# Designing a minibinder for a bacterial DUF402 domain-containing protein

The target was a DUF402 domain-containing protein from bacteria.

Target sequence: MRVTPAPGDVVRVVMTKWGRRPHWEFDGVLLGSDHHGDWIGLSTGSTMSRPGADYVAPVDQVILVPAPGANAERGWVATFHAAHGPVHTYVDMTTPPYWDRFEVHAVDLDLDVIRGTAGRVWVDDEDEFAQHRVELGYPDEIVELAVATAERVHRAVLDEAAPFDGSAGTWLNLLAHR

Starting minibinder: MTAEEFKRNLEEALELFQKAVEEGDKELAREQLERLKELREAARSNPELKNVWDAFKQAYIKQRDDFRDKFQ

Computed backbone of the complex, before any changes:
């Protein structure tokens, strides 16, 4: 029995809010890995759950969990949507994700970098971040990580720098033909 | 307001917003956008409502983008 996932395995994404508060949880399929990180597929019709609410994926999506490295460079999880979805790219600012067997864990830090379907890029939920850093008691180093990562990712998405350079297309194609 | 009432209000506002944008009814679209902003604000201080809001956030983003594209 394997103790780490391999391509084709079902894996679980476990996102929380600061203080071990429940957030999104859902199953996906590990598609594989490259130098950017681990790629998880979420097919159209899949359910994503949080306390008291479900979301049904309207299009195929692939999630990039950044490769091991310096924590300052890994404070995000990116989701790339297939055509005709509600957004093109949705990057959550998080604590550095980590694997525990077949589960990947990250704490969502509110800030998001989004590319809409019309190509506009923005940082979202700054007011929620300002509220939560006080109410949930974010340590200074977590605040600094979230802000710095959002600035860096915002630039990378705007510039279409790797991995926001269309690399997800290969993984979306793989998911669609499974 | 209960989570069920909030969900119904949110779904209605999103549906009316989407239709208003599609039909070019800028005044109705603005009214529904303000309603959606009020619902978002109500959810900010209530974890149960926030959970519901987050399930519709991407629909809100899509329709807000559509509004901006239509009525720039």
């Amino acid at each position: 029995m394997r103790v780490t996932p391999a391509p084709g395995d079902v894996v679980r994404v476990v996102m929380t809010k600061w203080g071990r508060r429940p957030h999104w949880e859902f199953d996906g399929v590990l598609l594989g890995s490259d130098h950017h990180g681990d790629w998880i597929g979420l097919s159209t019709g899949s359910t994503m759950s949080r306390p008291g609410a479900d979301y049904v994926a309207p299009v195929d999506q692939v999630i990039l969990v950044p490769a091991p490295g310096a924590n300052a460079e890994r404070g995000w999880v990116a989701t790339f949507h297939a055509a005709h979805g509600p957004v093109h790219t949705y990057v959550d600012m998080t604590t550095p994700p980590y694997w525990d067997r077949f589960e990947v864990h990250a704490v969502d830090l509110d800030l998001d970098v989004i590319r809409g379907t019309a190509g506009r890029v923005w940082v979202d939920d700054e007011d929620e971040f300002a509220q939560h850093r006080v109410e949930l008691g974010y340590p200074d180093e977590i605040v600094e990580l979230a802000v710095a990562t959002a600035e860096r990712v915002h630039r990378a998405v705007l510039d279409e720098a790797a991995p926001f350079d269309g690399s997800a297309g290969t993984w979306l194609n793989l998911l669609a033909h499974r | 307001m209960t989570a069920e009432e909030f969900k119904r209000n949110l779904e209605e506002a999103l549906e009316l917003f989407q239709k208003a944008v599609e039909e070019g009814d800028k005044e109705l679209a603005r009214e529904q956008l303000e309603r959606l902003k009020e619902l978002r604000e109500a959810a900010r201080s209530n974890p149960e409502l926030k959970n519901v809001w987050d399930a519709f956030k991407q629909a809100y983003i899509k329709q807000r983008d559509d509004f901006r594209d239509k009525f720039q």

The structures and binding effects described here may be plausible, but all were computed and none was measured.

## 1. Position 58

Mutating Q to L at position 58, in the binder's third helix, gave a predicted gain over the starting design. The glutamine had hydrogen-bonded to target Y55 and rested against P86 and Y90. Leucine gave up the hydrogen bond but made nonpolar contact with Y55, P86, V87 and Y90, while binder K57 also settled against Y90. This patch of rings and aliphatic side chains probably suited a compact hydrocarbon better than an amide. The variant became the parent sequence.

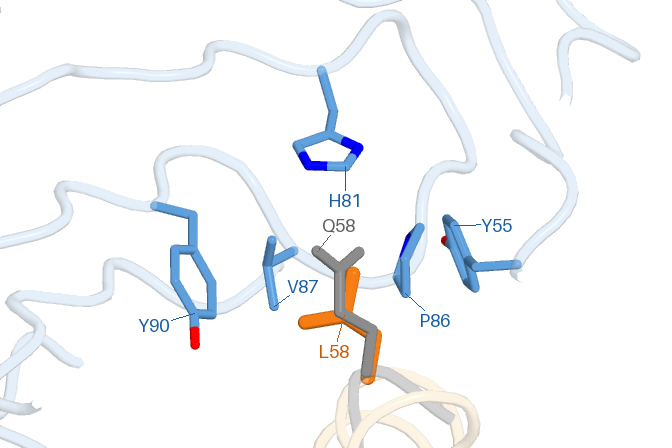
Q to L at position 58 beside target Y55, H81, P86, V87 and Y90, with the old side chain gray, the new one orange and target residues blue. Only one of the repeated predictions is pictured each time, with dashes for its possible hydrogen bonds; the text goes by what most predictions agree on, which may be fewer bonds.

## 2. Positions 51, 57 and 61

This variant combined N to Y at position 51, K to R at position 57 and I to S at position 61, and it ranked far lower than the parent sequence. It could not be placed reliably on the target. In the parent, binder N51 had hydrogen-bonded to target R50 and the P51 backbone, K57 had paired with D112, D124 and D125, and I61 had leaned on W122. Arginine kept the charge but changed its geometry, serine removed hydrophobic surface, and tyrosine added bulk. Any of these could have mattered, and none was kept.

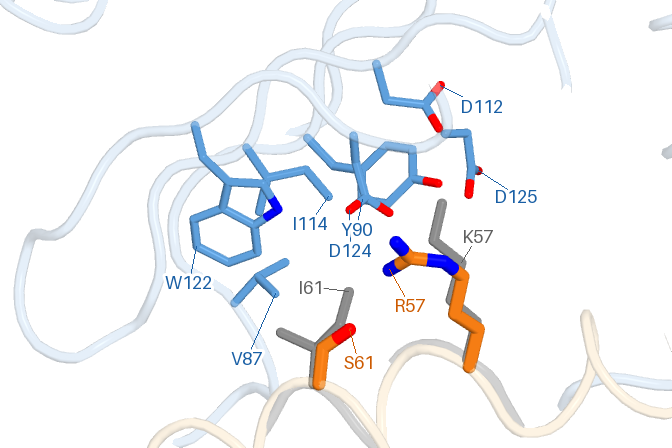
K to R at position 57 and I to S at position 61, laid onto the parent's pose near target Y90, D112, W122, D124 and D125.

## 3. Positions 52, 57 and 69

A large predicted loss followed from V to L at position 52, K to F at position 57 and D to Y at position 69. The binder adopted a different pose, with its F57 against target T95, P96 and I142, away from the aspartates that lysine had engaged. Binder Y69 lacked the old salt bridge to target R120, and neither it nor L52 held a consistent contact. Removing charged anchors may have unseated the helix, although the effects could not be separated. The parent sequence stayed.

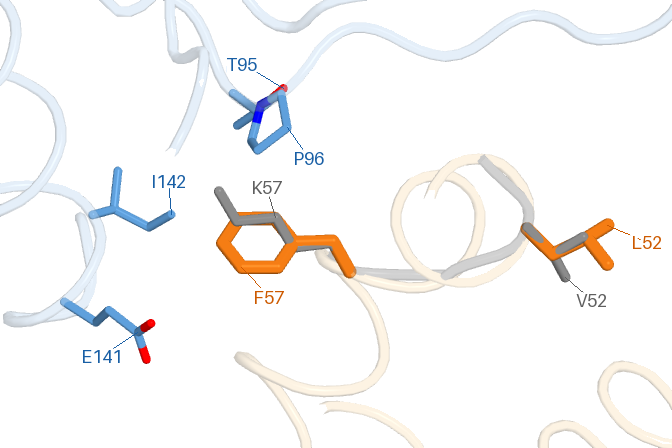
K to F at position 57 and V to L at position 52, with the old binder laid onto the new pose near target T95, P96, E141 and I142.

## 4. Position 57

With only K to V at position 57, the binder was predicted to bind much more weakly, and no dependable pose emerged. Lysine had laid its chain against target Y90, hydrogen-bonded to it, and formed salt bridges with D112, D124 and D125. Short, uncharged valine could offer neither that reach nor a counter-charge. This isolated result suggested that K57 was a key anchor, and the lysine was retained.

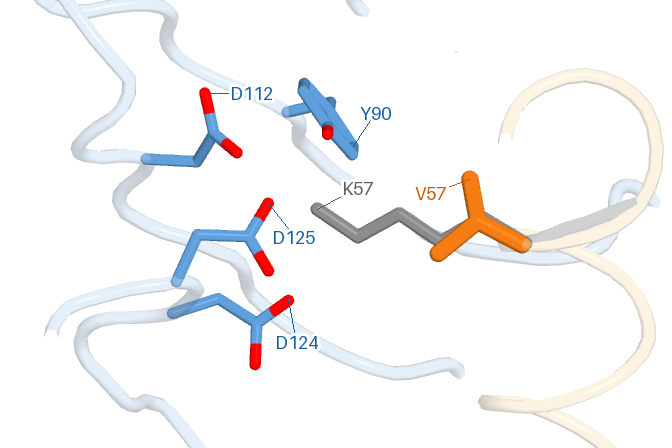
K to V at position 57, laid onto the parent's pose beside target Y90, D112, D124 and D125.

## 5. Position 58

Changing L to H at position 58 made the design underperform badly in silico. Histidine hydrogen-bonded to target Y55 and still lay against Y55, P86 and Y90, but it lost V87, and binder K57 no longer nestled against Y90. A rigid polar ring probably fitted this patch poorly, though the modest contact changes hardly explained so large a drop. Leucine stayed.

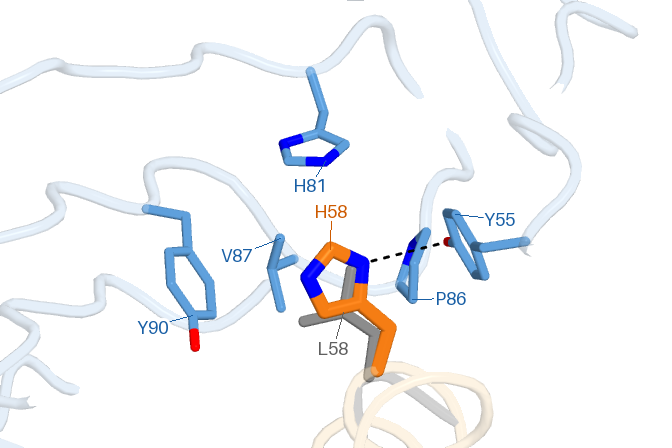
L to H at position 58 among target Y55, H81, P86, V87 and Y90.

## 6. Position 58

The mutation of L to S at position 58 was expected to reduce affinity sharply, and it was discarded. The binder's placement became uncertain. Serine was presumably too small and polar to cover target Y55, P86, V87 and Y90 as leucine had. Taken with the glutamine and histidine results, this pointed to a preference for a medium-sized aliphatic side chain.

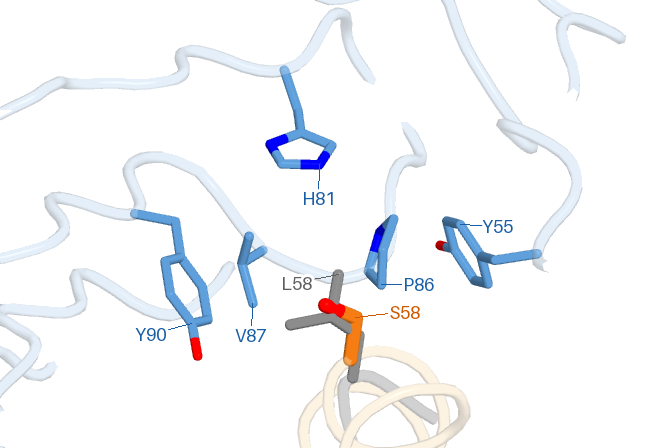
L to S at position 58, shown with target Y55, H81, P86, V87 and Y90.

## 7. Positions 44, 61 and 65

Together, R to E at position 44, I to F at position 61 and D to L at position 65 ranked far lower and were dropped. No trustworthy complex was modelled. Binder R44, in the second helix, had formed a salt bridge with target D127, which glutamate would tend to repel. Phenylalanine might have crowded target W122, where isoleucine had fitted, while binder D65 had only grazed G116, R120 and W122. No single mutation could be blamed.

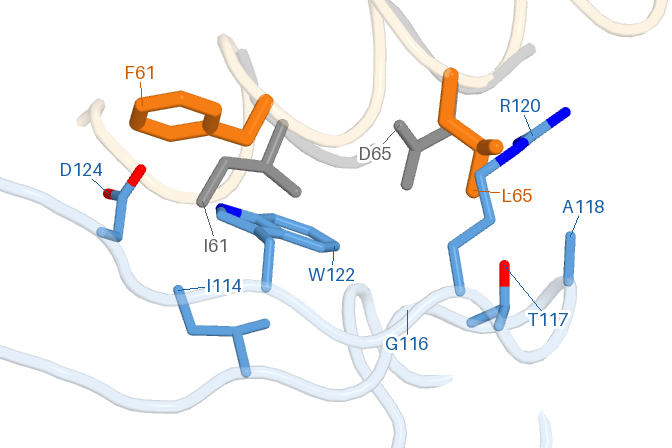
I to F at position 61 and D to L at position 65, laid onto the parent's pose near target I114, G116, R120 and W122.

## 8. Position 62

Swapping K to F at position 62 produced a large predicted loss and left the pose unresolved. The lysine had rested on target P86, in a loop. Aromatic rings often sit well against proline, so that contact did not explain the result. Losing a polar tip may have played a part. The parent sequence was unchanged.

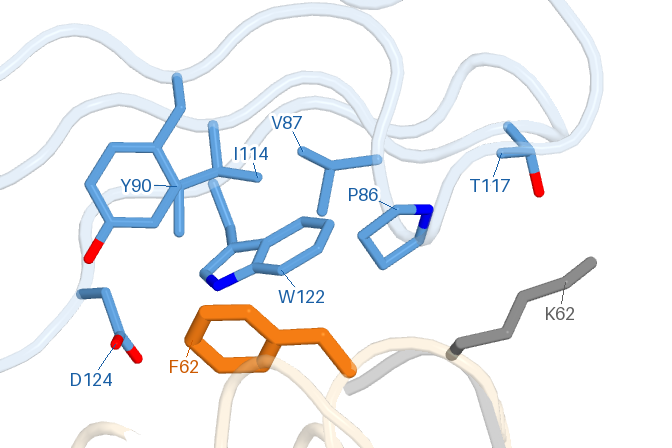
K to F at position 62, with target P86, V87, Y90, I114, T117 and W122.

## 9. Positions 44, 51 and 64

The variant carrying R to T at position 44, N to R at position 51 and R to E at position 64 underperformed in silico. Binder T44 still touched target D127 but could not form a salt bridge. Binder R51 traded asparagine's hydrogen bonds for a positive charge beside target R50, and binder D54 stopped packing against that arginine. Position 64 remained marginal, brushing target R120 instead of W122. Poorer charge matching was a plausible cause, and the set was not carried forward.

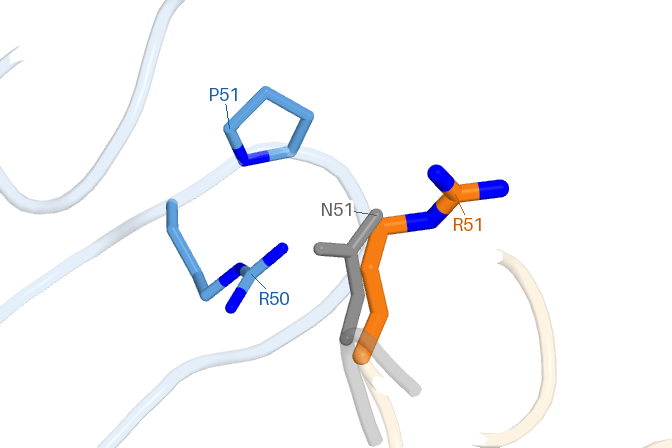
N to R at position 51 next to target R50 and P51.

## 10. Position 51

Mutating N to D at position 51 left the predicted affinity essentially unchanged. Aspartate formed a salt bridge with target R50 and lay against R50 and P51, replacing asparagine's hydrogen bonds to R50 and the P51 backbone. The exchange was apparently even, perhaps because a charged group costs more to strip of water. The parent sequence kept N51.

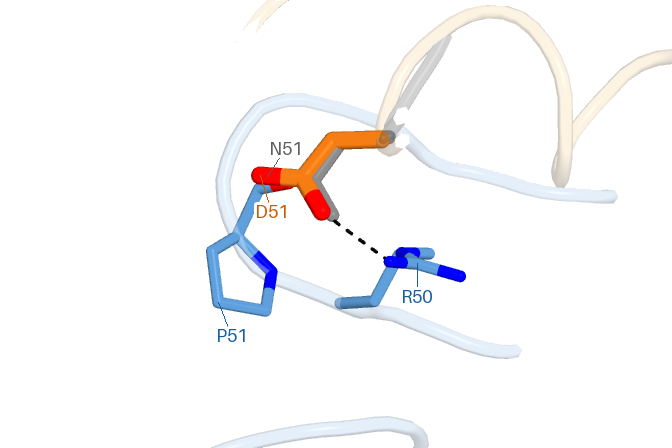
N to D at position 51 alongside target R50 and P51.

## 11. Position 52

The variant with V to K at position 52 ranked about level with the parent sequence and was not adopted. Valine had only skimmed target G52, whereas lysine hydrogen-bonded to its backbone. Meanwhile, binder N51 lost its packing against target R50. A hydrogen bond at the rim, where water competes, probably had little to add.

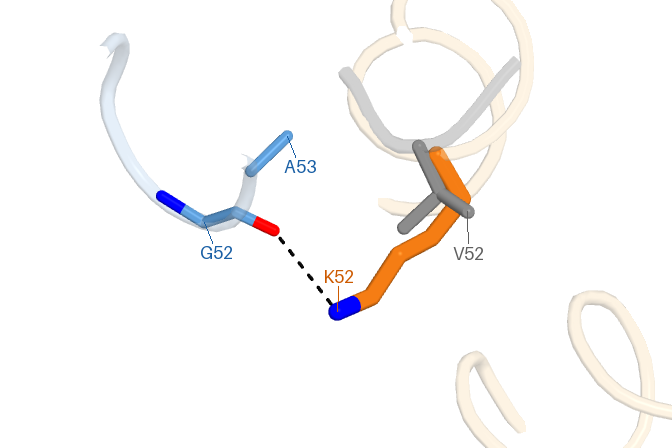
V to K at position 52 near target G52 and A53.

## 12. Position 69

Changing D to N at position 69 was expected to enhance affinity, and this variant became the parent sequence. Near the end of the binder's third helix, the aspartate had formed a salt bridge with target R120, whereas asparagine merely brushed A118.

Other contacts shifted too. Binder R40 gained a salt bridge with target D127 and binder R44 a hydrogen bond to Q131, although binder E41 also approached the like-charged D127. Binder K57 lost its D124 salt bridge and Y90 packing, and L58 lost V87. Shedding a negative charge may have helped against this acidic surface, or allowed the binder to reseat slightly, but the local contacts alone did not account for the result.

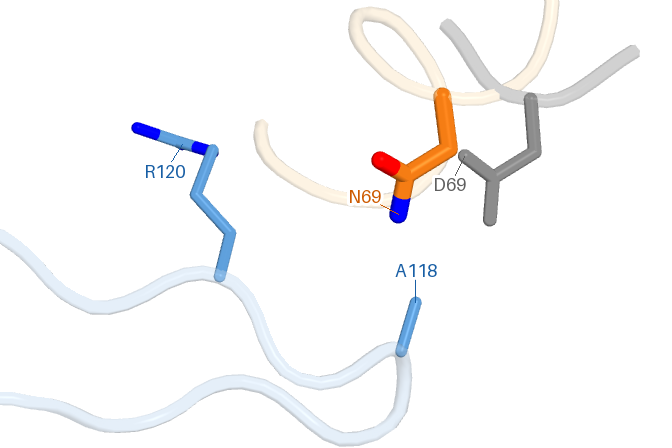
D to N at position 69 near target A118 and R120.

## 13. Position 62

Replacing K with Y at position 62 made no appreciable difference in silico, so lysine stayed. In the current parent, K62 touched target P86 and hydrogen-bonded to T117, and tyrosine lay against both. An aromatic ring could therefore be accommodated here. Tyrosine's hydroxyl might explain the contrast with phenylalanine, but the two were tested on different parent sequences.

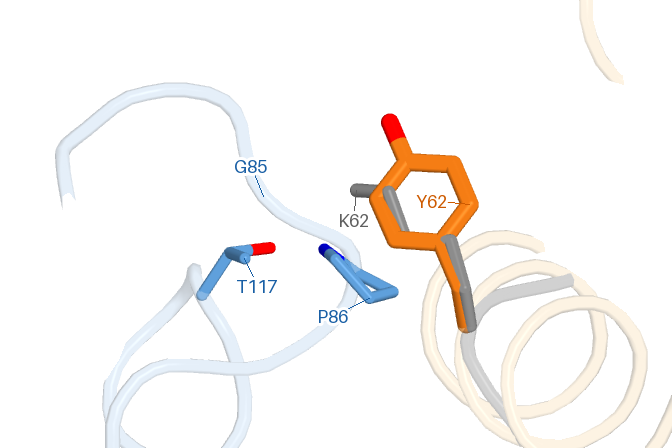
K to Y at position 62 beside target G85, P86 and T117.

## 14. Position 44

With R to H at position 44, the binder was predicted to bind about as tightly as before. Arginine had made a salt bridge with target D127 and a hydrogen bond to Q131, while histidine made only glancing contact with D127, E128 and Q131. Binder R68 also stopped packing on target R120. Binder E41 no longer sat close to target D127, which may have offset the losses, and binder R40 still paired with that aspartate. Arginine thus looked dispensable in this parent, though it was retained.

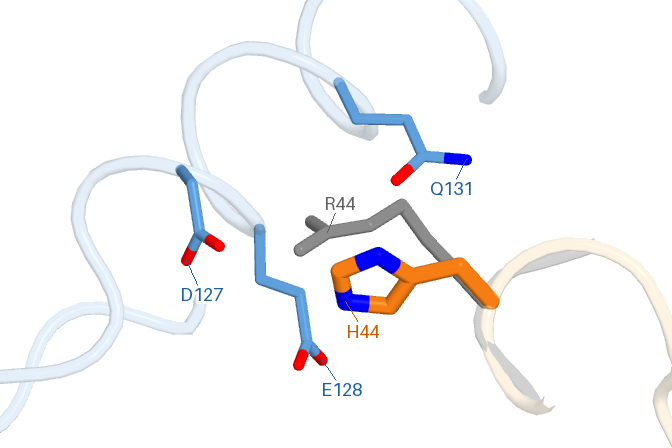
R to H at position 44 facing target D127, E128 and Q131.

## 15. Positions 44, 58 and 62

Combining R to K at position 44, L to I at position 58 and K to H at position 62 brought neither a predicted gain nor a loss. Binder K44 preserved the salt bridge to target D127 but let go of Q131. Binder I58 covered target Y55, P86, V87 and Y90, consistent with an aliphatic preference, and H62 exchanged the T117 hydrogen bond for one to the P86 backbone. Binder N69 also hydrogen-bonded to target R120. Each position kept a similar role, though opposing effects could have cancelled. The parent sequence remained.

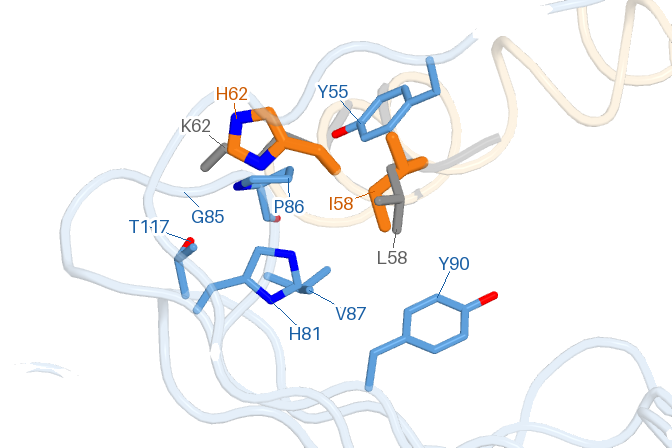
L to I at position 58 and K to H at position 62, with target Y55, P86, V87, Y90 and T117.

## 16. Positions 50, 51 and 61

A variant with K to Y at position 50, N to E at position 51 and I to V at position 61 was predicted to bind more weakly and was set aside. Binder Y50 replaced a salt bridge to target E128 with hydrogen bonds and packing involving K17 and E128. Binder E51 swapped its hydrogen bonds for a salt bridge to target R50, and V61 still touched I114 and W122. Elsewhere, binder D54 gained a hydrogen bond to target W24, while K62 lost its bond to T117. The smaller valine may have filled its space less well, but the contacts revealed no clear cause.

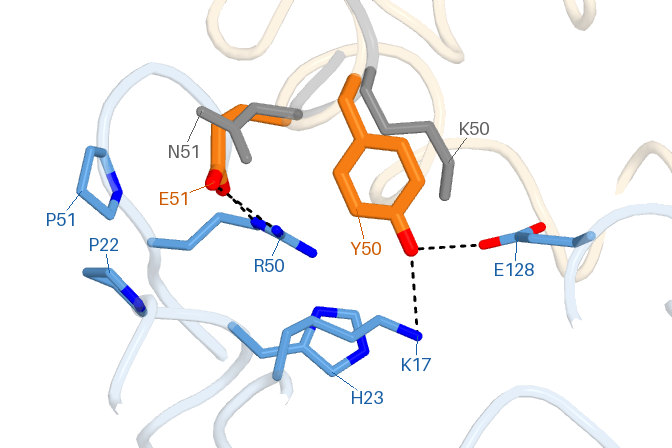
N to E at position 51 and K to Y at position 50, near target K17, R50, P51 and E128.

## 17. Positions 40, 50 and 54

The combination of R to K at position 40, K to A at position 50 and D to G at position 54 outperformed the parent sequence in silico and was kept. Binder K40 paired with target D125 as well as D127, arginine's partner. Binder A50 and G54 gave up salt bridges to target E128 and R50, respectively, leaving only faint contacts, and binder K62 lost its hydrogen bond to T117. Better placement of the charge at position 40, relief of crowding, or both may have contributed. No variant isolated these mutations.

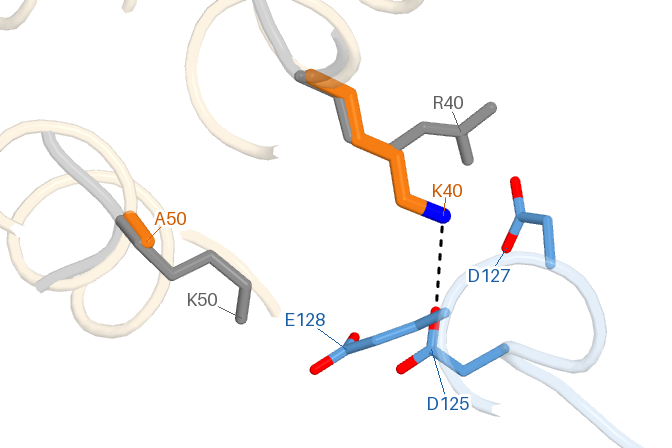
R to K at position 40 and K to A at position 50, with target D125, D127 and E128.

## The resulting design and what this target wants

Variant 17 was the best overall, ranking far higher than the starting design and giving a confidently modelled interface. It carried Q to L at position 58, D to N at position 69, R to K at position 40, K to A at position 50 and D to G at position 54.

Final minibinder: MTAEEFKRNLEEALELFQKAVEEGDKELAREQLERLKELKEAARSNPELANVWGAFKLAYIKQRDDFRNKFQ

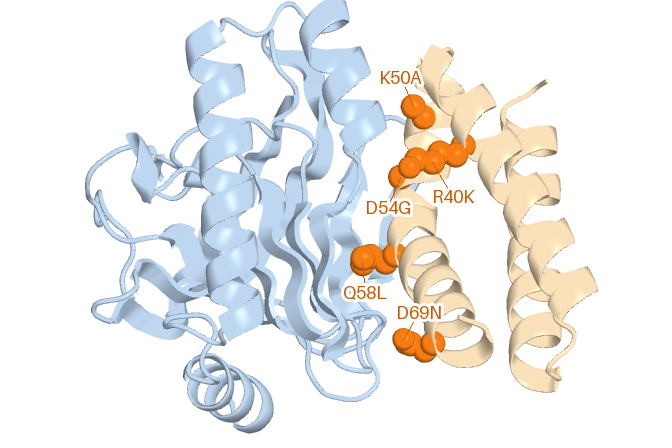
The whole final complex, with the target pale blue, the binder pale orange and side chains that differ from the start as orange spheres.

The predictions favored a third helix anchored by neighboring charged and aliphatic residues. Binder K57 paired with target D112 and D125 and hydrogen-bonded to Y90, and every variant that replaced it ranked far lower. Position 58 favored leucine against target Y55, P86, V87 and Y90, with isoleucine tolerated in one combination. Binder I61 lay on target Y90, I114 and W122. Every variant that altered it ranked lower, though it was never changed alone.

Around that core, the predictions were consistent with positive charge facing target D125 and D127, supplied by binder K40 and R44, and with asparagine or aspartate at position 51 beside target R50. Position 69 favored neutral asparagine over aspartate. In the final model, binder R64 and D65 also paired with target D124 and R120. Peripheral salt bridges were not all needed, since those from positions 50, 54 and 69 disappeared in variants with predicted gains.

The predictions argued against replacing K57, putting polar residues at position 58, or using phenylalanine at position 62. More tentatively, since the evidence came from combined mutations, they disfavored resizing I61, an acid at position 44, and a positive charge at position 51.